The target is a bacterial ParE-like toxin domain-containing protein. Its site combines hydrophobic side chains on strands with neighbouring helices rich in charged residues.

Target sequence: MTSDTTREFRRRLAALSPDVRAYARRAYARWMRDPWHPSLQFKTIHQTLPIYSVRIGLHWRAIGVKRDDMIVWFWIGSHKHYDQKVEQLRRTQ

Starting nanobody: QVQLVETGGGLVQPGGSLRLSCTASGFPFSFFTMTWYRQAPGKQRELVAVIKGDDGSTNYTDSVRGRFTISRDNTKNMVYLQMNSLKPEDTAVYYCNVESFGSWGQGTQVTVSS

This is the structural model for those sequences.
């Protein structure tokens, strides 16, 4: 499974602290080796669209959309903001 | 499955106007930057206009600035291109596109001719 990132994702990532960016790099490296590693909590979060989330460290998550065998990562944020984002996404058709 | 469908093209006289529409599906539309491109016969596909998903900010290639307006409706998953003061040089197939997917639809033909 391959991946890509949106401009918005990269902008959000660049605005995070160096520690969070390091967590993201480690989570990405693990995801590339084994997307289904239990620590990643890589899972679908939408009923009809192939939208996935992945855990980044203890307090952060990223969200992507799957196309074929590729994930396009379009959002990253704290777990608090993640809950609001998931609700917003579930209203999207 | 990402799908992008362009409509609204046609034949118009110089100085006229057209509004192009793009219907998008298969991805979380409001989070993605959308772009209009065009390709004239024998030329490379060129960027026309961009509208960002995050803040709705827009940008345009110089040859259309002030004449074309890109907009979006996140409730309908639609992108629009309002084209005013059309010139023969605007004759092309127009495509909408979403970043990072690399897929293209059939486009919509715009012909500006007397």
């Amino acid at each position: 499974m391959t991946s890509d990132t949106t401009r918005e994702f990269r902008r959000r990532l660049a605005a995070l602290s160096p520690d969070v960016r390091a967590y993201a790099r480690r989570a990405y490296a693990r995801w590339m080796r084994d997307p289904w590693h239990p620590s990643l909590q890589f899972k679908t979060i939408h009923q009809t669209l192939p939208i996935y989330s992945v855990r980044i460290g203890l307090h952060w998550r990223a969200i992507g959309v799957k196309r074929d065998d590729m994930i396009v990562w379009f959002w990253i944020g704290s777990h608090k903001h993640y809950d609001q984002k998931v609700e917003q996404l579930r209203r999207t058709q | 499955q990402v799908q992008l469908v362009e409509t609204g093209g046609g034949l118009v006289q110089p100085g006229g106007s057209l509004r192009l529409s793009c219907t998008a599906s298969g991805f979380p539309f409001s989070f993605f930057t959308m772009t209009w491109y065009r390709q004239a016969p024998g030329k490379q596909r060129e960027l026309v206009a961009v509208i960002k998903g995050d803040d709705g900010s827009t940008n345009y290639t110089d040859s259309v600035r002030g004449r074309f307006t890109i907009s979006r409706d996140n409730t309908k998953n639609m992108v629009y291109l309002q084209m005013n003061s059309l010139k023969p040089e605007d004759t092309a197939v127009y495509y909408c596109n979403v970043e990072s997917f690399g897929s293209w639809g059939q486009g919509t033909q715009v012909t500006v001719s007397s």

All structures and binding changes here were computed, not measured. Numbering is sequential along each chain, not an antibody scheme.

Initially, the binder's CDR1 residues Pro28, Phe31 and Phe32 gathered around target Phe74, while CDR3 lay against target Thr6, Arg67 and Val72. Each mutant was built on the running best, and only improvements were carried forward.

## Mutant 1

In silico, the Gly26Arg + Phe27Tyr mutant's affinity declined relative to the starting design. In CDR1, Arg26 only grazed the target, as glycine had, while Tyr27 gained packing on target Val65 and Arg67. However, binder Pro28 left target Phe74 and Ser100 lost its hydrogen bond to target Thr5, possibly outweighing the gains.

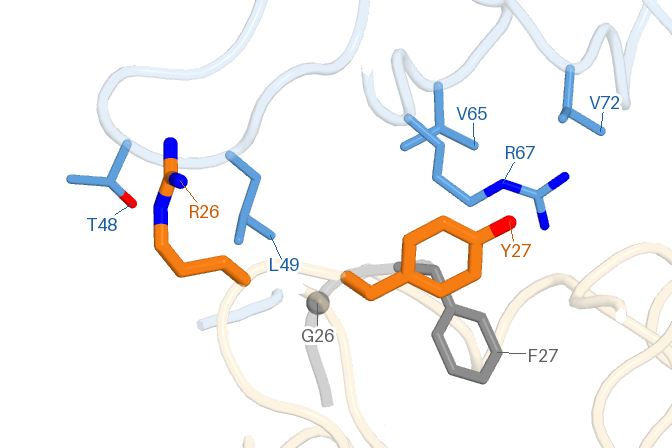
Phe27Tyr and Gly26Arg near target Leu49, Val65 and Arg67, with old side chains gray, new ones orange and target residues blue. The close-ups each come from a single predicted structure, whose polar contacts are dashed; the text counts only contacts that most of the models share.

## Mutant 2

Predicted affinity after Thr33Glu + Phe101Leu: improved. CDR1's Thr33 had no steady contact, whereas Glu33 formed a salt bridge with target Arg7. In CDR3, Leu101 kept the backbone hydrogen bond to target Arg67 and packing on Val72, trading Arg67 packing for Val65. The new charge pair is a plausible cause, though neither edit was tested alone. Both were carried forward.

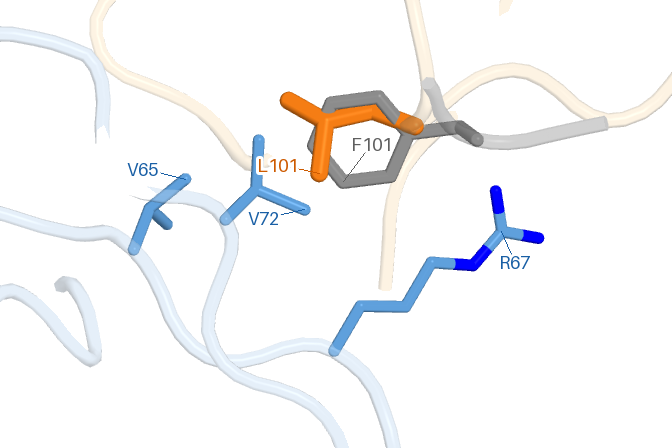
Phe101Leu beside target Val65, Arg67 and Val72.

## Mutant 3

Glu99Asp + Leu101Arg was flagged by the prediction as probably far looser than the running best. CDR3's Glu99 had formed salt bridges with target Arg7 and Arg10, but the shorter aspartate kept only its packing on Thr6. Arg101 paired with target Asp4 at the expense of the Val65, Val72 and Arg67 contacts, apparently a poor exchange.

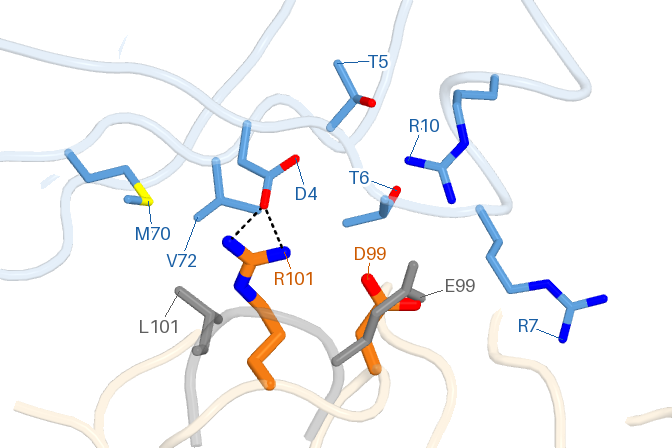
Glu99Asp and Leu101Arg with target Asp4, Thr6, Arg7, Arg10 and Val72.

## Mutant 4

In silico, affinity fell sharply from the running best with Phe31Leu + Glu33Asp. Binder Phe31 had packed on target Phe74, Lys85, Gln88 and Leu89, and Glu33 had paired with target Arg7. The mutant could not be placed reliably, so lost reach from the smaller side chains is only a guess.

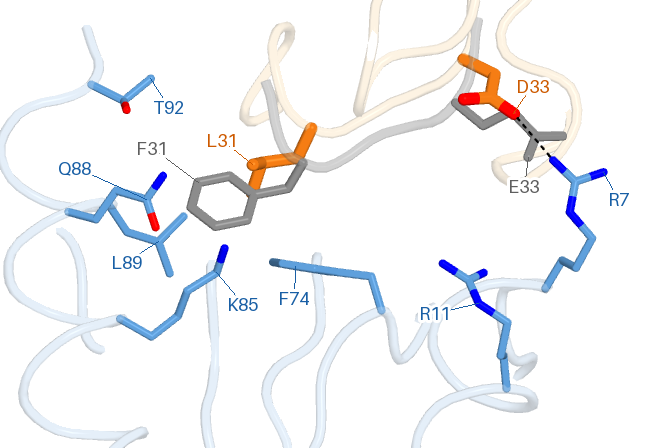
Phe31Leu and Glu33Asp with target Arg7, Phe74, Lys85 and Leu89.

## Mutant 5

Predicted affinity after Phe32Tyr + Ser100Asn: greatly reduced. Binder Phe32 had rested on target Thr6, Val65 and Phe74, while Ser100 hydrogen-bonded to target Asp4 and touched Val72. An added hydroxyl may be costly in that largely hydrophobic patch, but no dependable binding geometry emerged to check this.

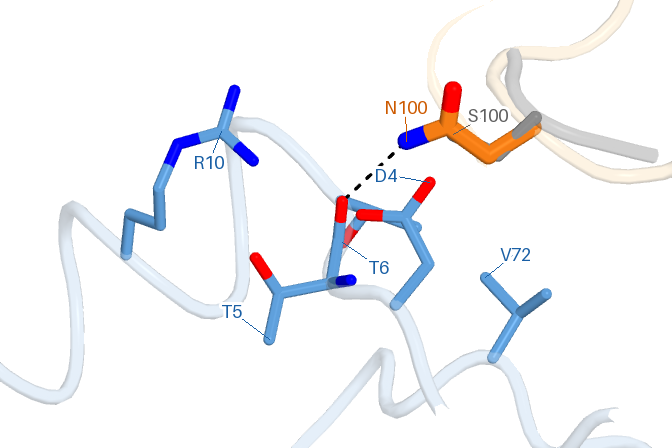
Ser100Asn near target Asp4, Thr6 and Val72.

## Mutant 6

Gly53Ala + Ser100Pro was flagged as probably tighter than the running best in the model. Pro100 replaced serine's contacts with packing on target Thr6 and Phe74 and a backbone hydrogen bond to Arg67. CDR2's position 53, previously without steady contact, just brushed target Lys85 and Gln88. The binder shifted, bringing its Phe31 onto target Ile51. Proline's nonpolar ring may suit this surface and stiffen CDR3, although alanine could also have contributed. Both edits were kept.

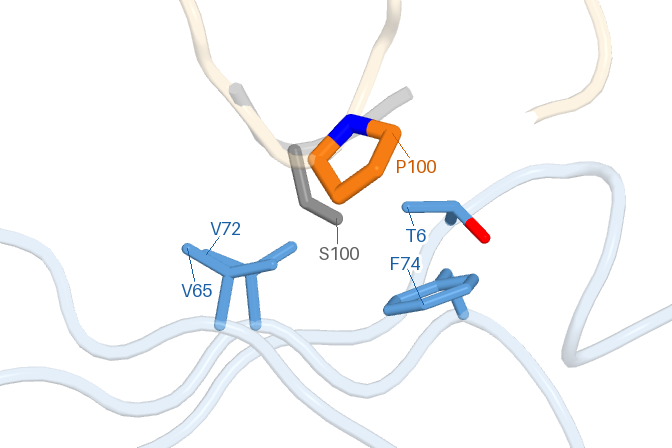
Ser100Pro with target Thr6, Val65, Val72 and Phe74, the old binder overlaid on the new pose.

## Mutant 7

In silico, the Phe32Leu + Glu99Leu mutant bound less tightly than the running best. Leu32 held target Phe74 but lost Val65. Leu99, lacking a carboxylate, gave up the hydrogen bond to target Arg7's backbone and scarcely reached Thr6. The binder also moved, and either loss could have mattered.

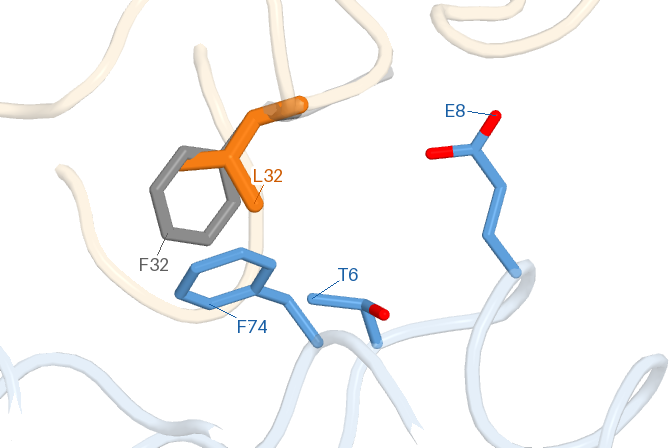
Phe32Leu with target Thr6, Glu8 and Phe74, the old binder overlaid on the new pose.

## Mutant 8

Predicted affinity after Phe29Ile + Leu101Phe: improved. CDR1's position 29 made no steady target contact before or after. The restored Phe101 packed on target Val65, as leucine had, and regained a backbone hydrogen bond to Arg67, while binder Pro28 lost target Leu49 and Leu89. These mixed changes do not clearly explain the gain. Both edits joined the running best.

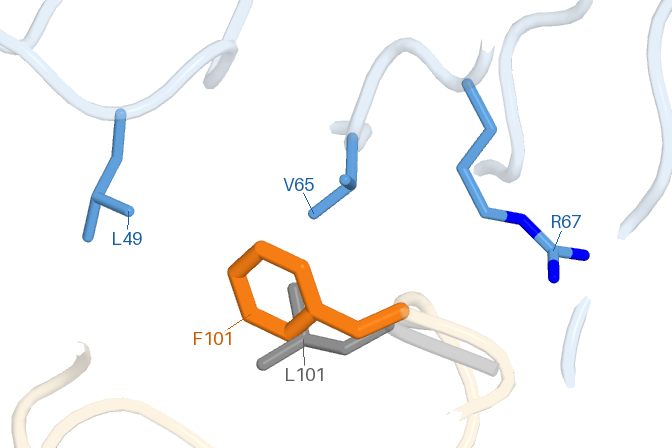
Leu101Phe beside target Leu49, Val65 and Arg67.

## Mutant 9

The prediction flagged Phe32Met + Asp54Gly as probably much looser than the running best. CDR2's Asp54 had formed salt bridges with target Arg12 and Lys85, which glycine cannot make. Met32 kept target Phe74 but exchanged Val65 for Thr6, and a shift took binder Phe31 off target Ile51 and Ile63. Both charge pairing and hydrophobic fit seem to have suffered.

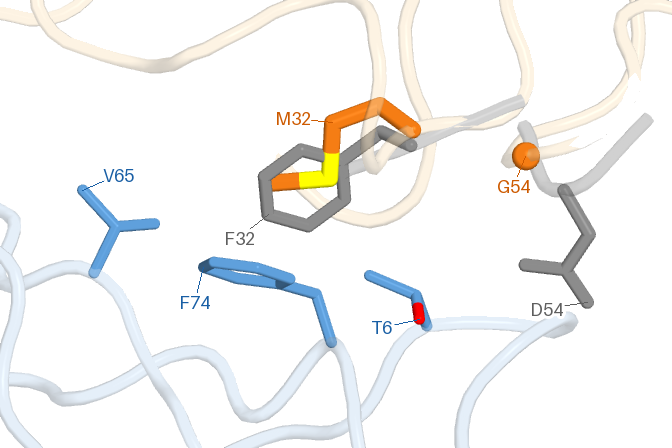
Phe32Met and Asp54Gly with target Thr6, Val65 and Phe74, the old binder overlaid on the new pose.

## Mutant 10

In silico, Phe32Leu + Glu99Gln dropped affinity far below the running best. Gln99 preserved glutamate's contacts with target Thr6 and Arg7. Leu32 again lost target Val65, and binder Phe31 slipped off target Ile51 and Ile63. That suggests the ring at 32 mattered, though removing a negative charge near the target's arginines may also have hurt.

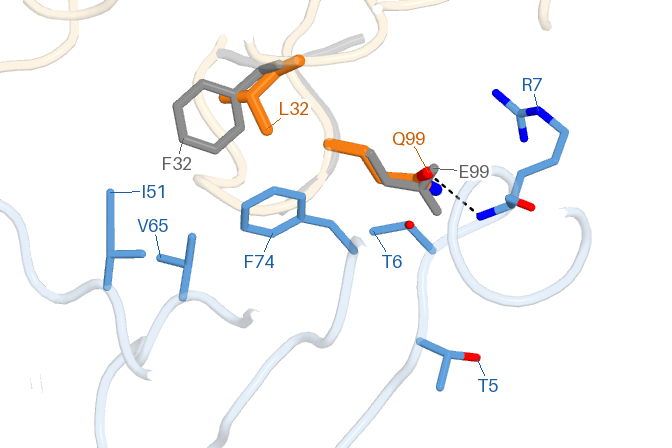
Glu99Gln and Phe32Leu with target Thr6, Arg7, Val65 and Phe74.

## Mutant 11

Predicted affinity after Pro28Ile + Phe101Tyr: sharply reduced. Ile28 still touched target Thr92, and Tyr101 retained target Val65 and Arg67. Binder Phe31 lost target Ile63, but the contacts hardly account for so large a drop.

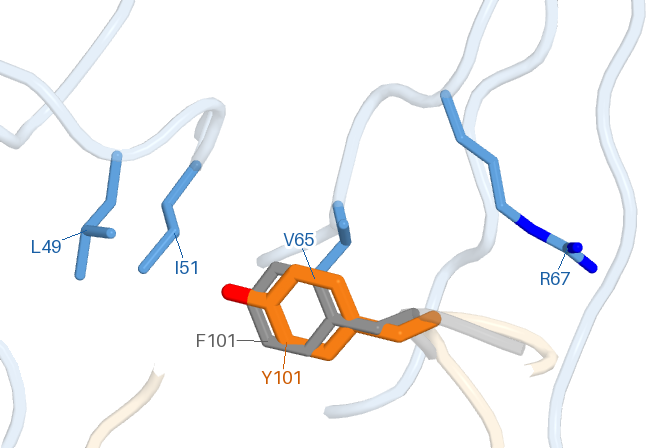
Phe101Tyr near target Leu49, Ile51, Val65 and Arg67.

## Mutant 12

Glu33Thr + Pro100Gly was flagged in the model as probably far looser than the running best. Glu33, by now paired with target Arg11 despite nearby Glu8, gave way to a threonine without steady contact. Gly100 lost proline's hold on target Thr6, Val65, Phe74 and Arg67, and the binder shifted. The missing salt bridge and a floppier, less filled CDR3 interface are both plausible causes.

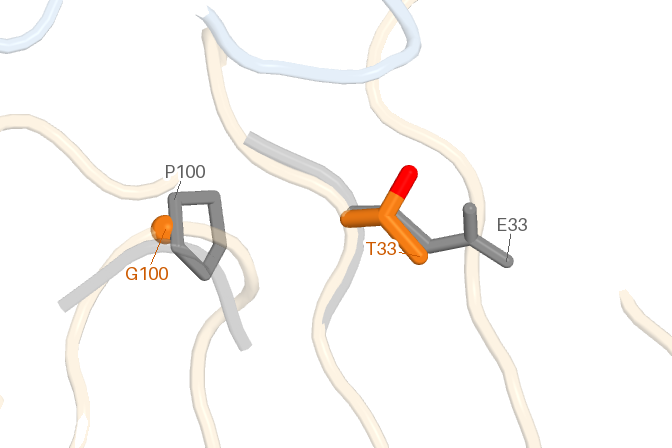
Pro100Gly and Glu33Thr, the old binder overlaid on the new pose, with no target residue near enough to draw.

## Mutant 13

In silico, the Phe31Tyr + Gly102Asp mutant's affinity declined steeply from the running best. Tyr31 kept packing on target Phe74, Lys85 and Leu89 but lost Ile51, Ile63 and the backbone hydrogen bond to Lys85. Its hydroxyl may be unwelcome among those isoleucines. CDR3's Asp102, like glycine, only skimmed target Arg67.

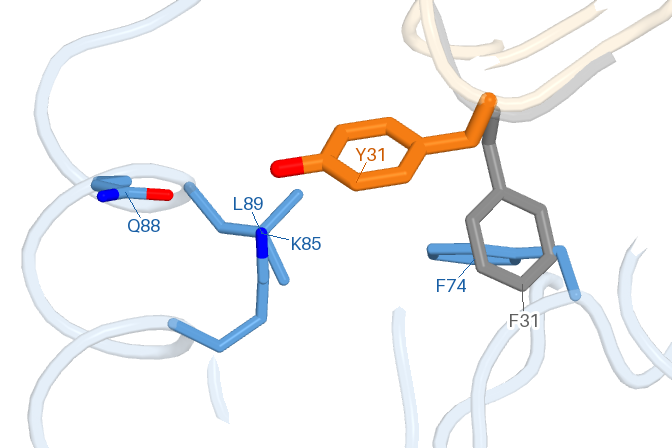
Phe31Tyr with target Phe74, Lys85 and Leu89, the old binder overlaid on the new pose.

## Mutant 14

Predicted affinity after Gly26Thr + Glu33Tyr: much reduced. Gly26 had only lightly touched target Leu49, while Glu33 had supplied the salt bridge to target Arg11. Losing that charge or glycine's backbone freedom could be responsible, but the mutant's placement was too uncertain to tell.

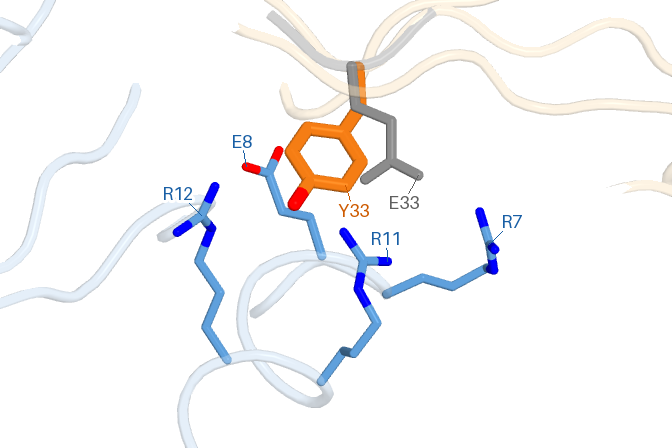
Glu33Tyr with target Arg7, Glu8, Arg11 and Arg12, the mutant overlaid on the earlier design's pose.

## Mutant 15

The prediction flagged Lys52Tyr + Gly102Glu as probably looser than the running best. In CDR2, Tyr52 removed a positive charge near target Arg11 and packed on Arg7, Glu8 and Arg11. Glu102 turned a glancing contact with target Arg67 into a salt bridge. Yet binder Phe31 lost target Ile51, Ile63 and Phe74, suggesting that peripheral gains could not repay lost central packing.

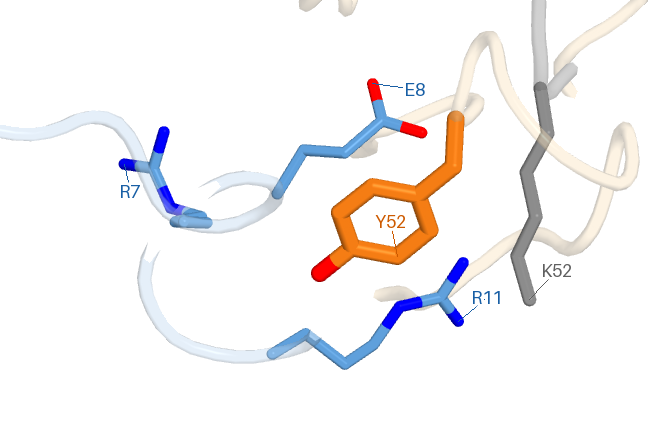
Lys52Tyr beside target Arg7, Glu8 and Arg11.

## Mutant 16

In silico, Asp54Tyr + Phe101Ile bound far more weakly than the running best. Tyr54 packed on target Lys85 but surrendered the salt bridges to it and Arg12, while Ile101 hardly reached target Val65 and Arg67. The binder shifted and its Phe31 left the target's isoleucines, probably compounding those losses.

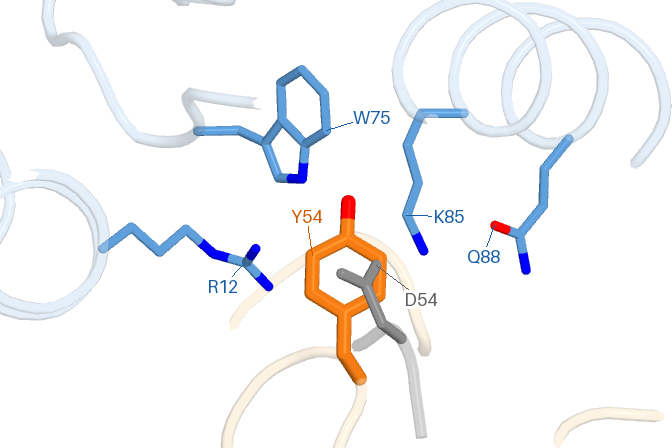
Asp54Tyr near target Arg12, Trp75, Lys85 and Gln88.

## Mutant 17

Predicted affinity after Phe31Ile + Phe32Ala: greatly reduced. Ile31 reached only target Leu89 and Thr92, and Ala32 made no lasting contact. Removing both rings stripped their packing from target Ile51, Ile63, Val65 and Phe74, the likely reason for the drop.

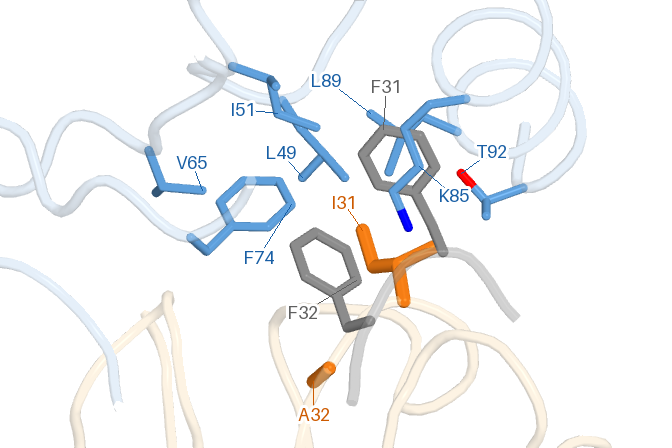
Phe31Ile and Phe32Ala with target Ile51, Val65, Phe74, Leu89 and Thr92.

## What the predictions favor

The overall best was mutant 8, with a confidently modelled interface and predicted binding far better than the start. It carried Phe29Ile + Thr33Glu + Gly53Ala + Ser100Pro, position 101 having returned to phenylalanine.

Final sequence: QVQLVETGGGLVQPGGSLRLSCTASGFPISFFEMTWYRQAPGKQRELVAVIKADDGSTNYTDSVRGRFTISRDNTKNMVYLQMNSLKPEDTAVYYCNVEPFGSWGQGTQVTVSS

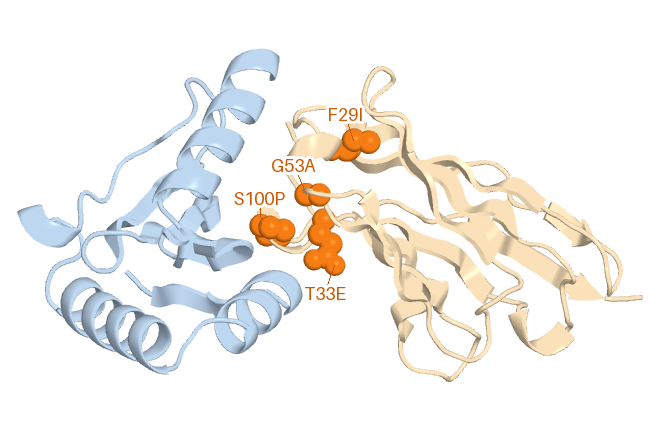
The final complex, target pale blue and binder pale orange, with side chains that differ from the start as orange spheres.

Because edits came in pairs, individual preferences are inferences. The predictions favor a hydrophobic centre: binder Phe31 against target Ile51, Ile63, Phe74 and Leu89, with binder Phe32 and Pro100 covering target Val65 and Phe74. Phenylalanine or leucine suits position 101, beside target Val65. Around that centre they favor acidic binder residues, with Glu33 pairing with target Arg7 or Arg11, Asp54 with target Arg12 and Lys85, and Glu99 reaching target Arg7's backbone.

They disfavor shrinking the binder's rings at 31 and 32, tyrosine at 31, 32 or 101, glycine at 100, and shortening or removing those acids. New contacts at the rim are not expected to help if Phe31 loses its hydrophobic seat in exchange.